Designing a minibinder against an ArnR1-like winged helix-turn-helix protein

The target was an ArnR1-like winged helix-turn-helix domain-containing protein from the TACK group.

Target sequence, possibly a single domain: MKKYRSKLKIMSDMLSIIASEGRAGPTKIMYGANLSHERLVRYLNELEERGLIKEVKVEERSFYELTDKGSSFLTELRKLEAFAKAFGVEL

Starting binder sequence: SNLASKFFKALFEAIADFKEGKIFKPDISVDEVIEKLEEIQEMAEELKKDENYKEIVEILEKEIKEVGENAVKDGMENKGYSEEDAERILKVLQ

This is the structural model for those sequences.
């Protein structure tokens, strides 16, 4: 059986990288969350559309930071991961 | 909240059932699968009124939709699952 990383787990990994760095560029997020470029772009777009991250330009380079909503989302997502594990489900 | 716990439990069980191919076993009723999915949808709609749950529930709705669609496609291609039953499940996952 092939192991999959769920959408929520991928988002958790991405948000955790951004949270731990304060801000993170696309390349750090891509490698830190083990994503292809296509998946990186798709998930960054969704996280931004949902208001969980915001893009910050520094000298024409893009970085991402968590919004307040994004920080709260990551907190609840970590609680959900713990809850799922108690039922024997990995996200 | 108690509703949140019920929703997450039912949702994760449904995702696991899809991934394990349990919906294709001969003793599993398609009607029961659909009823379970409809109950999950009702709980999701109520939970989305709470801003603390809205985003997580919306993401999980997309997750079960994708997982369910993949399971149904696999069942039709590899396990002889009927097109009629597949269409009923796919309609609920919309």
């Amino acid at each position: 059986m092939k192991k999959y990383r769920s959408k929520l787990k991928i988002m958790s990994d991405m948000l955790s990288i951004i949270a731990s760095e304060g801000r993170a560029g696309p390349t750090k997020i891509m490698y830190g969350a083990n994503l292809s470029h296509e998946r990186l772009v798709r998930y960054l777009n969704e996280l931004e559309e949902r208001g969980l991250i915001k893009e910050v330009k520094v000298e024409e380079r893009s970085f991402y930071e968590l919004t307040d909503k994004g920080s709260s989302f990551l907190t609840e997502l970590r609680k959900l991961e713990a809850f799922a594990k108690a039922f024997g489900v990995e996200l | 909240s108690n509703l949140a716990s019920k929703f997450f439990k039912a949702l994760f069980e449904a995702i696991a059932d899809f991934k394990e191919g349990k919906i294709f076993k001969p003793d599993i009723s398609v009607d029961e699968v659909i009823e379970k999915l409809e109950e999950i949808q009702e709980m999701a709609e109520e939970l989305k009124k709470d801003e603390n749950y809205k985003e997580i529930v919306e993401i999980l709705e997309k997750e079960i939709k994708e997982v369910g669609e993949n399971a149904v496609k696999d069942g039709m291609e590899n396990k002889g699952y009927s097109e009629e039953d597949a269409e009923r499940i796919l309609k609920v996952l919309q």

Every structure and outcome described here came from computational prediction, and none was measured.

Step 1. Lys62Glu in the binder scored above the starting design and became the running best. Lys62, on helix 3, had formed a salt bridge with the target's Glu46 but sat close to its positively charged Lys7 and Arg50. Glutamate reversed the arrangement, pairing with both basic residues while lying near Glu46. This mixed patch apparently suited a negative partner on balance.

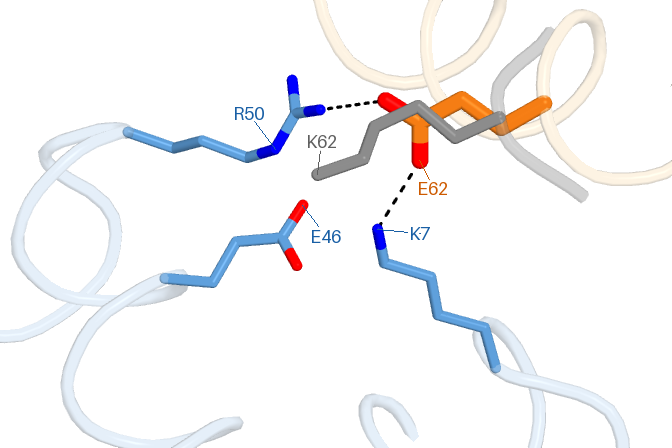
Lys62Glu with target Lys7, Glu46 and Arg50, showing the old side chain in gray, the new one in orange and target residues in blue. Each close-up shows one of several predicted models, with close polar atoms joined by dashes; some don't hold up in repeat predictions, and the text doesn't count them.

Step 2. With Lys19Ile, predicted affinity fell, and the change was dropped. The lysine, on helix 1, had only grazed the target's Met1, and isoleucine found no lasting partner. Such a marginal contact does little to explain the decline.

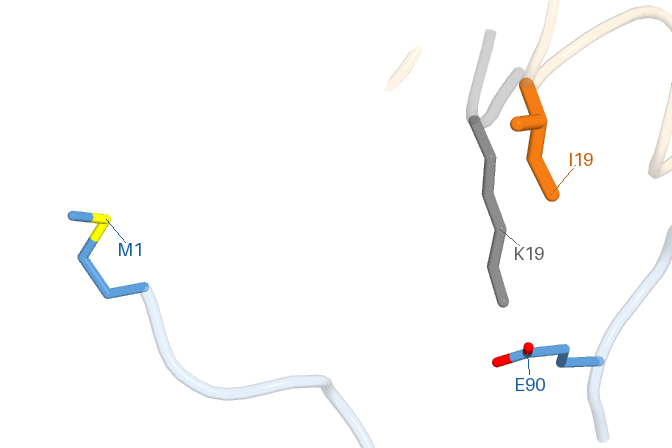
Lys19Ile with target Met1 and Glu90.

Step 3. Glu58Val was computed to be unfavorable, so glutamate stayed. From helix 3, it had formed a salt bridge with the target's Arg50, which the short, uncharged valine hardly reached. Binder Leu60 gained contact with target Leu80, but that seemingly could not repay the lost charge pair.

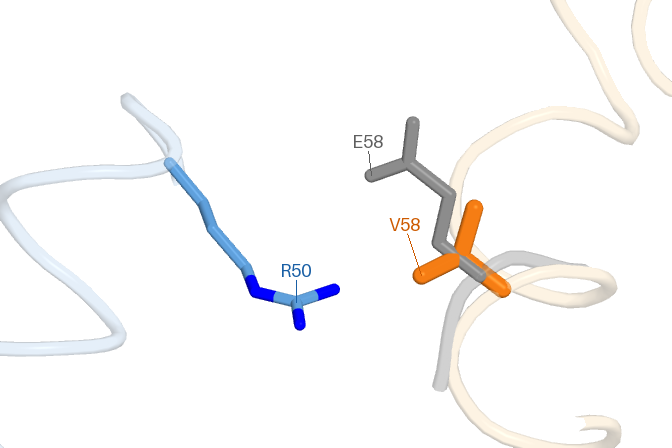
Glu58Val with target Arg50.

Step 4. Ile59Leu raised predicted affinity and was kept. Isoleucine on helix 3 had rested against the target's Leu8, Met11, Arg50 and Phe73; leucine held these contacts and also reached Lys7. Elsewhere, binder Ile56 met target Leu80, while binder Phe12 left target Val89. The two side chains are isomers, so the benefit probably came from shape, with leucine branching farther from the backbone and also sitting more comfortably in a helix.

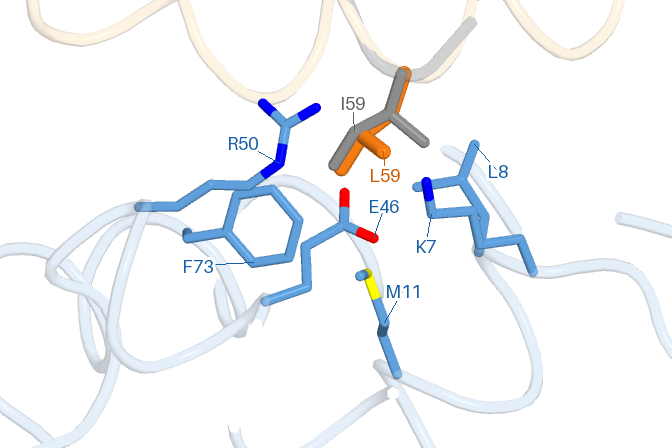
Ile59Leu with target Lys7, Leu8, Met11, Glu46, Arg50 and Phe73.

Step 5. Leu60Ala scored far below the running best and was discarded. Leucine on helix 3 had nestled against the target's Leu8, which alanine only brushed. The binder's Phe12 also lost target Phe83 and Phe87, among other shifts. Removing this hydrophobic bulk may have disturbed the seating of both contacting helices.

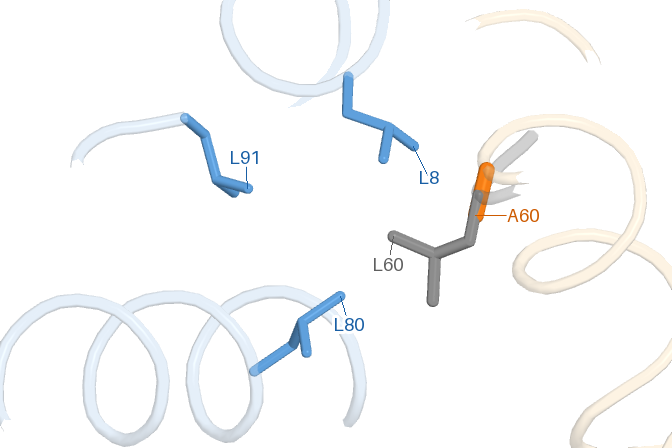
Leu60Ala with target Leu8, Leu80 and Leu91.

Step 6. Ile15Val + Glu55Asn + Leu59Ile + Glu63Leu lowered predicted affinity, and none was retained. Asn55 replaced salt bridges to the target's Arg50 and Lys69 with a hydrogen bond to Arg50, and Ile59 gave up target Lys7. Val15 preserved the contact with target Val89, while position 63 stayed at the fringe. Undoing step 4 plausibly contributed, but the blame cannot be divided among simultaneous changes.

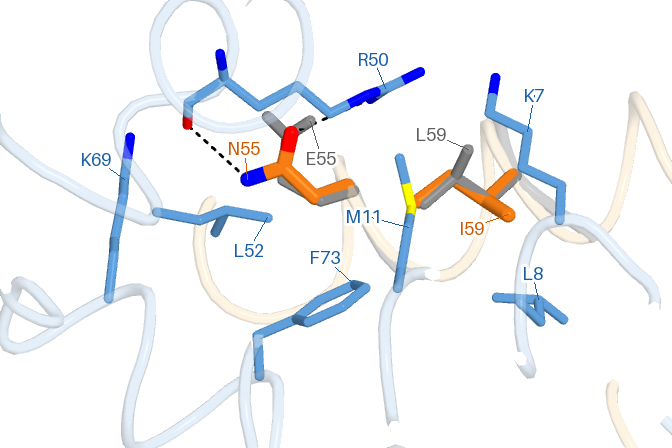
Leu59Ile and Glu55Asn with target Lys7, Leu8, Met11, Arg50, Leu52, Lys69 and Phe73.

Step 7. Glu55Phe was computed to be favorable and joined the running best. The glutamate on helix 3 had formed salt bridges with the target's Arg50 and Lys69. Phenylalanine surrendered both, yet still lay against Arg50 and Phe73 and added target Glu46 and Leu52. Binder Leu59 lost target Arg50 and Phe73, while binder Leu60 gained target Leu91. Charged side chains have nonpolar stems, and covering these and their hydrophobic neighbors with a ring likely outweighed the salt bridges.

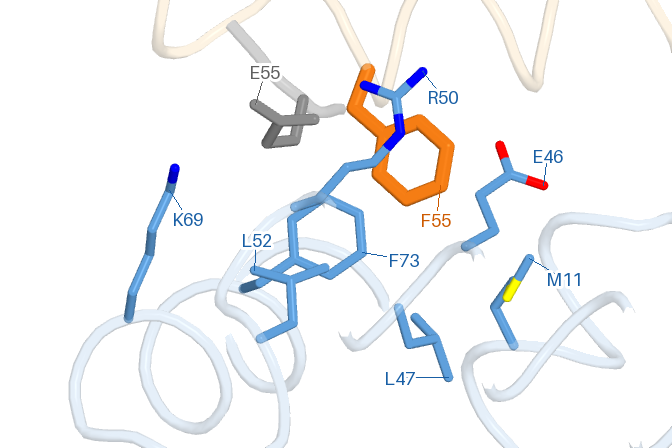
Glu55Phe with target Met11, Glu46, Leu47, Arg50, Leu52, Lys69 and Phe73.

Step 8. Lys9Leu scored below the running best and was set aside. Lysine on helix 1 had leaned on the target's Phe87, and leucine touched both Phe83 and Phe87. However, binder Glu13 lost its own contact with Phe87, which may have offset the added packing.

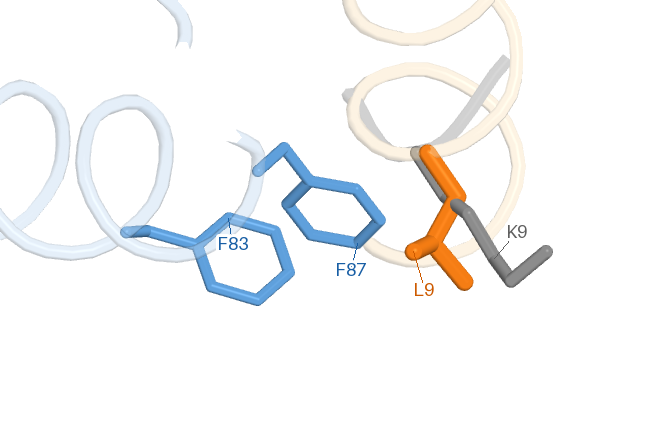
Lys9Leu with target Phe83 and Phe87.

Step 9. Predicted affinity fell with Ala16Met, so alanine remained. This helix 1 residue had skimmed the target's Phe87 and Val89, whereas methionine pressed against Val89. Binder Lys19 lost a hydrogen bond to the backbone of target Glu90, and binder Glu63 left target Ser6, suggesting that the larger side chain was awkward to accommodate.

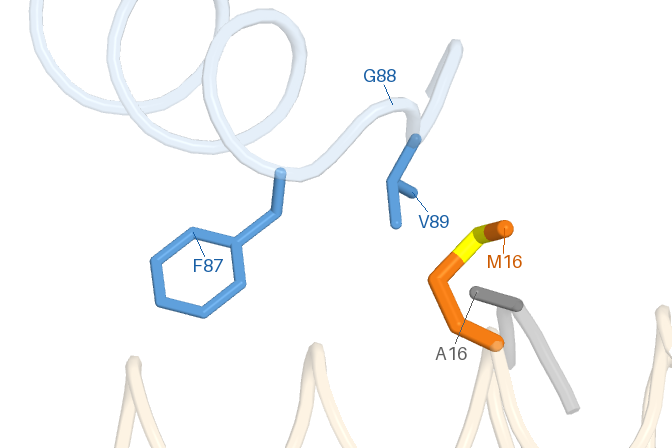
Ala16Met with target Phe87, Gly88 and Val89.

Step 10. Asn52Phe scored about level with the running best and was not adopted. The asparagine, in a binder loop, had made no consistent contact. Phenylalanine reached the target's Glu76, as did binder Ile56, but a ring against an acidic side chain presumably offered little.

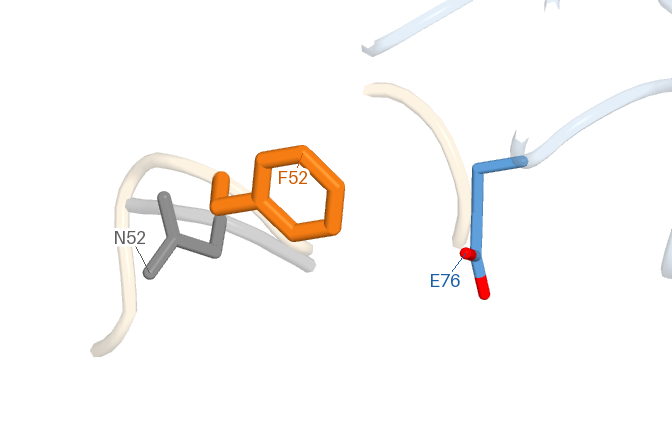
Asn52Phe with target Glu76.

Step 11. Glu20Ser left predicted affinity essentially unchanged, and the running best stood. Neither side chain at this helix 1 position engaged the target steadily, which fits the neutral result. Binder Glu63 gained a hydrogen bond to target Tyr4, while binder Lys19 lost its bond to target Glu90.

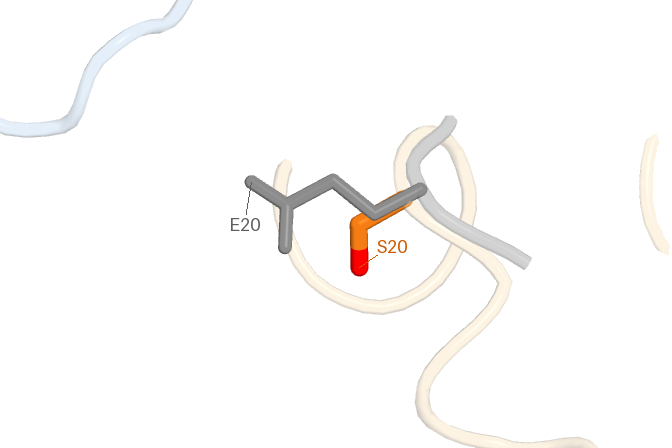
Glu20Ser, with no target residue near enough to be drawn.

Step 12. Ser5Met + Lys19Ile + Met43Leu + Gly75Ala scored above the running best, and all were carried forward. Ser5 on helix 1 had no steady partner at this stage, whereas methionine settled against the target's Phe83. Ile19 exchanged the hydrogen bond to target Glu90 for a glancing touch on target Met1. Positions 43 and 75 stayed off the interface, although alanine generally stabilizes a helix relative to glycine. The new packing and a steadier fold are both possible causes, but neither was isolated, and Lys19Ile alone had been unfavorable in step 2.

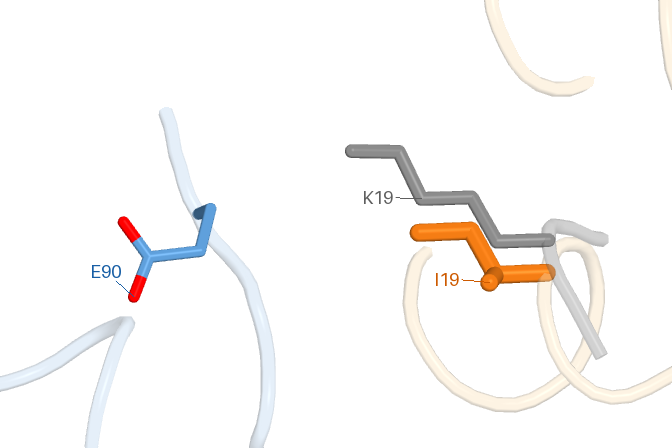
Lys19Ile with target Glu90.

Step 13. Phe12Ile + Ile56Thr + Leu59Val + Glu62Ser was computed to be strongly unfavorable and was rejected. Beforehand, Phe12 had contacted the target's Leu80, Phe83, Ala84, Phe87 and Leu91, and Ile56 its Phe73. Leu59 had covered target Lys7, Leu8 and Met11, while Glu62 paired with Lys7. The variant could not be placed reliably on the target, so its contacts are unknown. Shrinking so many interface side chains together probably removed too much support.

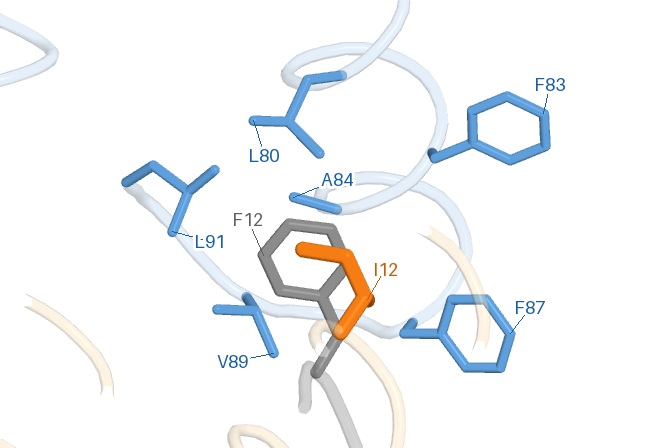
Phe12Ile with target Leu80, Phe83, Ala84, Phe87, Val89 and Leu91.

Step 14. With Phe12Tyr, predicted affinity fell sharply, and phenylalanine was retained. The binder shifted, leaving tyrosine on the target's Val89 and Leu91, out of contact with Leu80, Phe83, Ala84 and Phe87. Binder Lys9, Glu13 and Ile15 lost contacts too. Tyrosine adds only a hydroxyl, but burying that group without a hydrogen-bond partner is costly, which may explain why the ring left this hydrophobic patch.

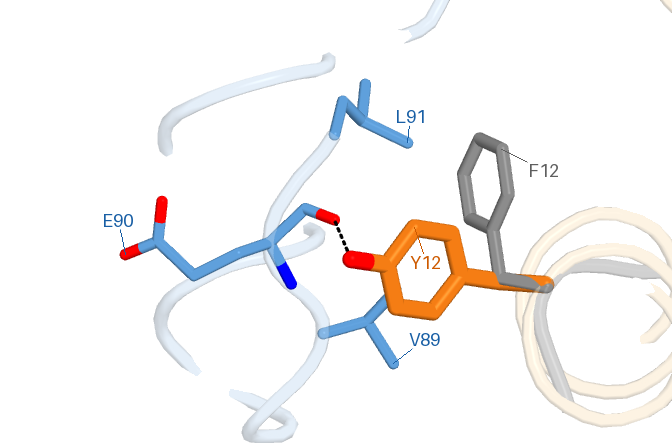
Phe12Tyr with target Val89, Glu90 and Leu91, the old binder superimposed on the new pose.

Step 15. Lys9Leu, now tried on the newer running best, again scored below it and was dropped. Leucine added target Phe83 to the Phe87 contact that lysine had made, but binder Glu13 lost Phe87 and binder Leu59 lost target Met11. Lys9 and Glu13 lie one helical turn apart, so the lysine might have helped position the glutamate.

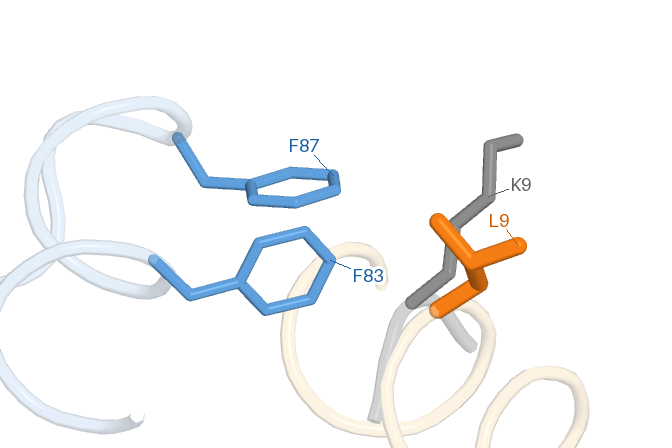
Lys9Leu with target Phe83 and Phe87.

Step 16. Ala16Gly lowered predicted affinity and was not kept. Both residues made only faint contact with the target's Phe87 and Val89, so the contacts offer no explanation. Glycine's flexibility may have destabilized helix 1.

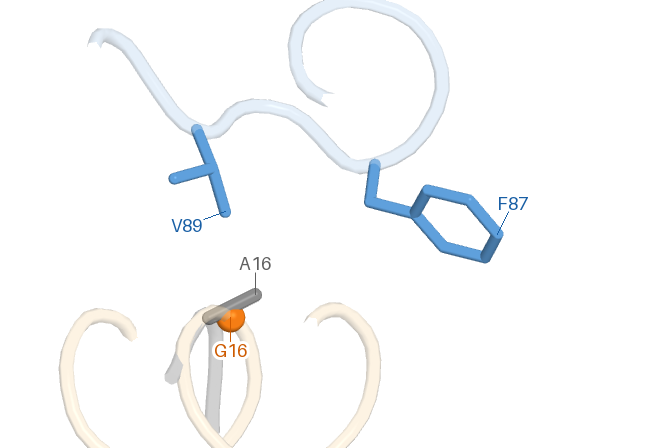
Ala16Gly with target Phe87 and Val89.

Step 17. Ile15Met was computed to be roughly neutral, and isoleucine stayed. Either side chain reached from helix 1 to the target's Val89, although binder Leu59 lost target Met11 in the variant. The position appeared to tolerate different hydrophobic shapes.

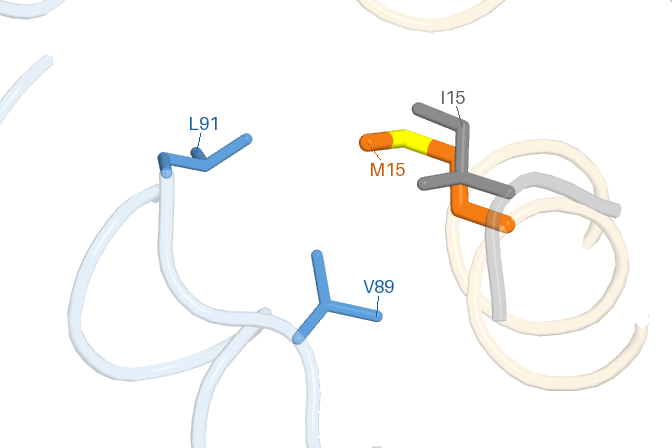
Ile15Met with target Val89 and Leu91.

The best design overall came from step 12 and carried Ser5Met + Lys19Ile + Met43Leu + Glu55Phe + Ile59Leu + Lys62Glu + Gly75Ala. It scored far above the start, with a confidently predicted interface.

Final binder sequence: SNLAMKFFKALFEAIADFIEGKIFKPDISVDEVIEKLEEIQELAEELKKDENYKFIVELLEEEIKEVGENAVKDAMENKGYSEEDAERILKVLQ

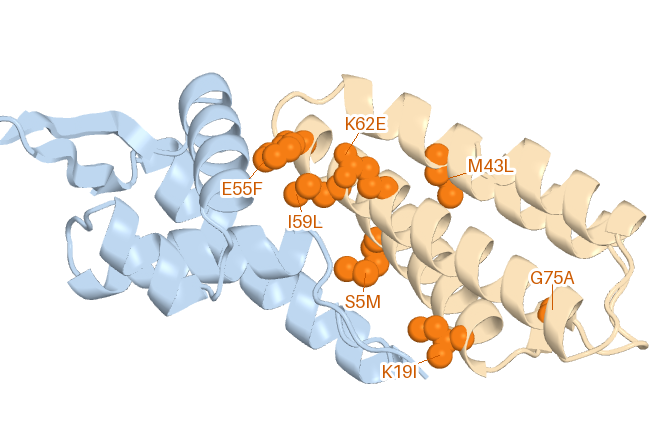
The final complex, with the target in pale blue, the binder in pale orange and side chains that differ from the start as orange spheres.

For this target, the predictions favored a largely hydrophobic face built from binder helices 1 and 3. On helix 1, it centered on Phe12, set against target Leu80, Phe83, Ala84, Phe87 and Leu91, with binder Met5, Phe8 and Ile15 packing around it. Position 15 accepted methionine about as well as isoleucine, position 9 preferred lysine to leucine, and position 16 preferred alanine to both methionine and glycine.

On helix 3, the predictions favored an aromatic ring at position 55, against target Leu52 and Phe73, and leucines at 59 and 60, over target Leu8. Glutamates at 58 and 62 complemented the target's Arg50 and Lys7. The computed results argued against adding a hydroxyl to Phe12, truncating Leu60, shrinking several interface residues together, replacing Glu58 with valine or putting lysine at 62. Extra hydrophobic contact at positions 9, 16 and 52 brought no predicted benefit.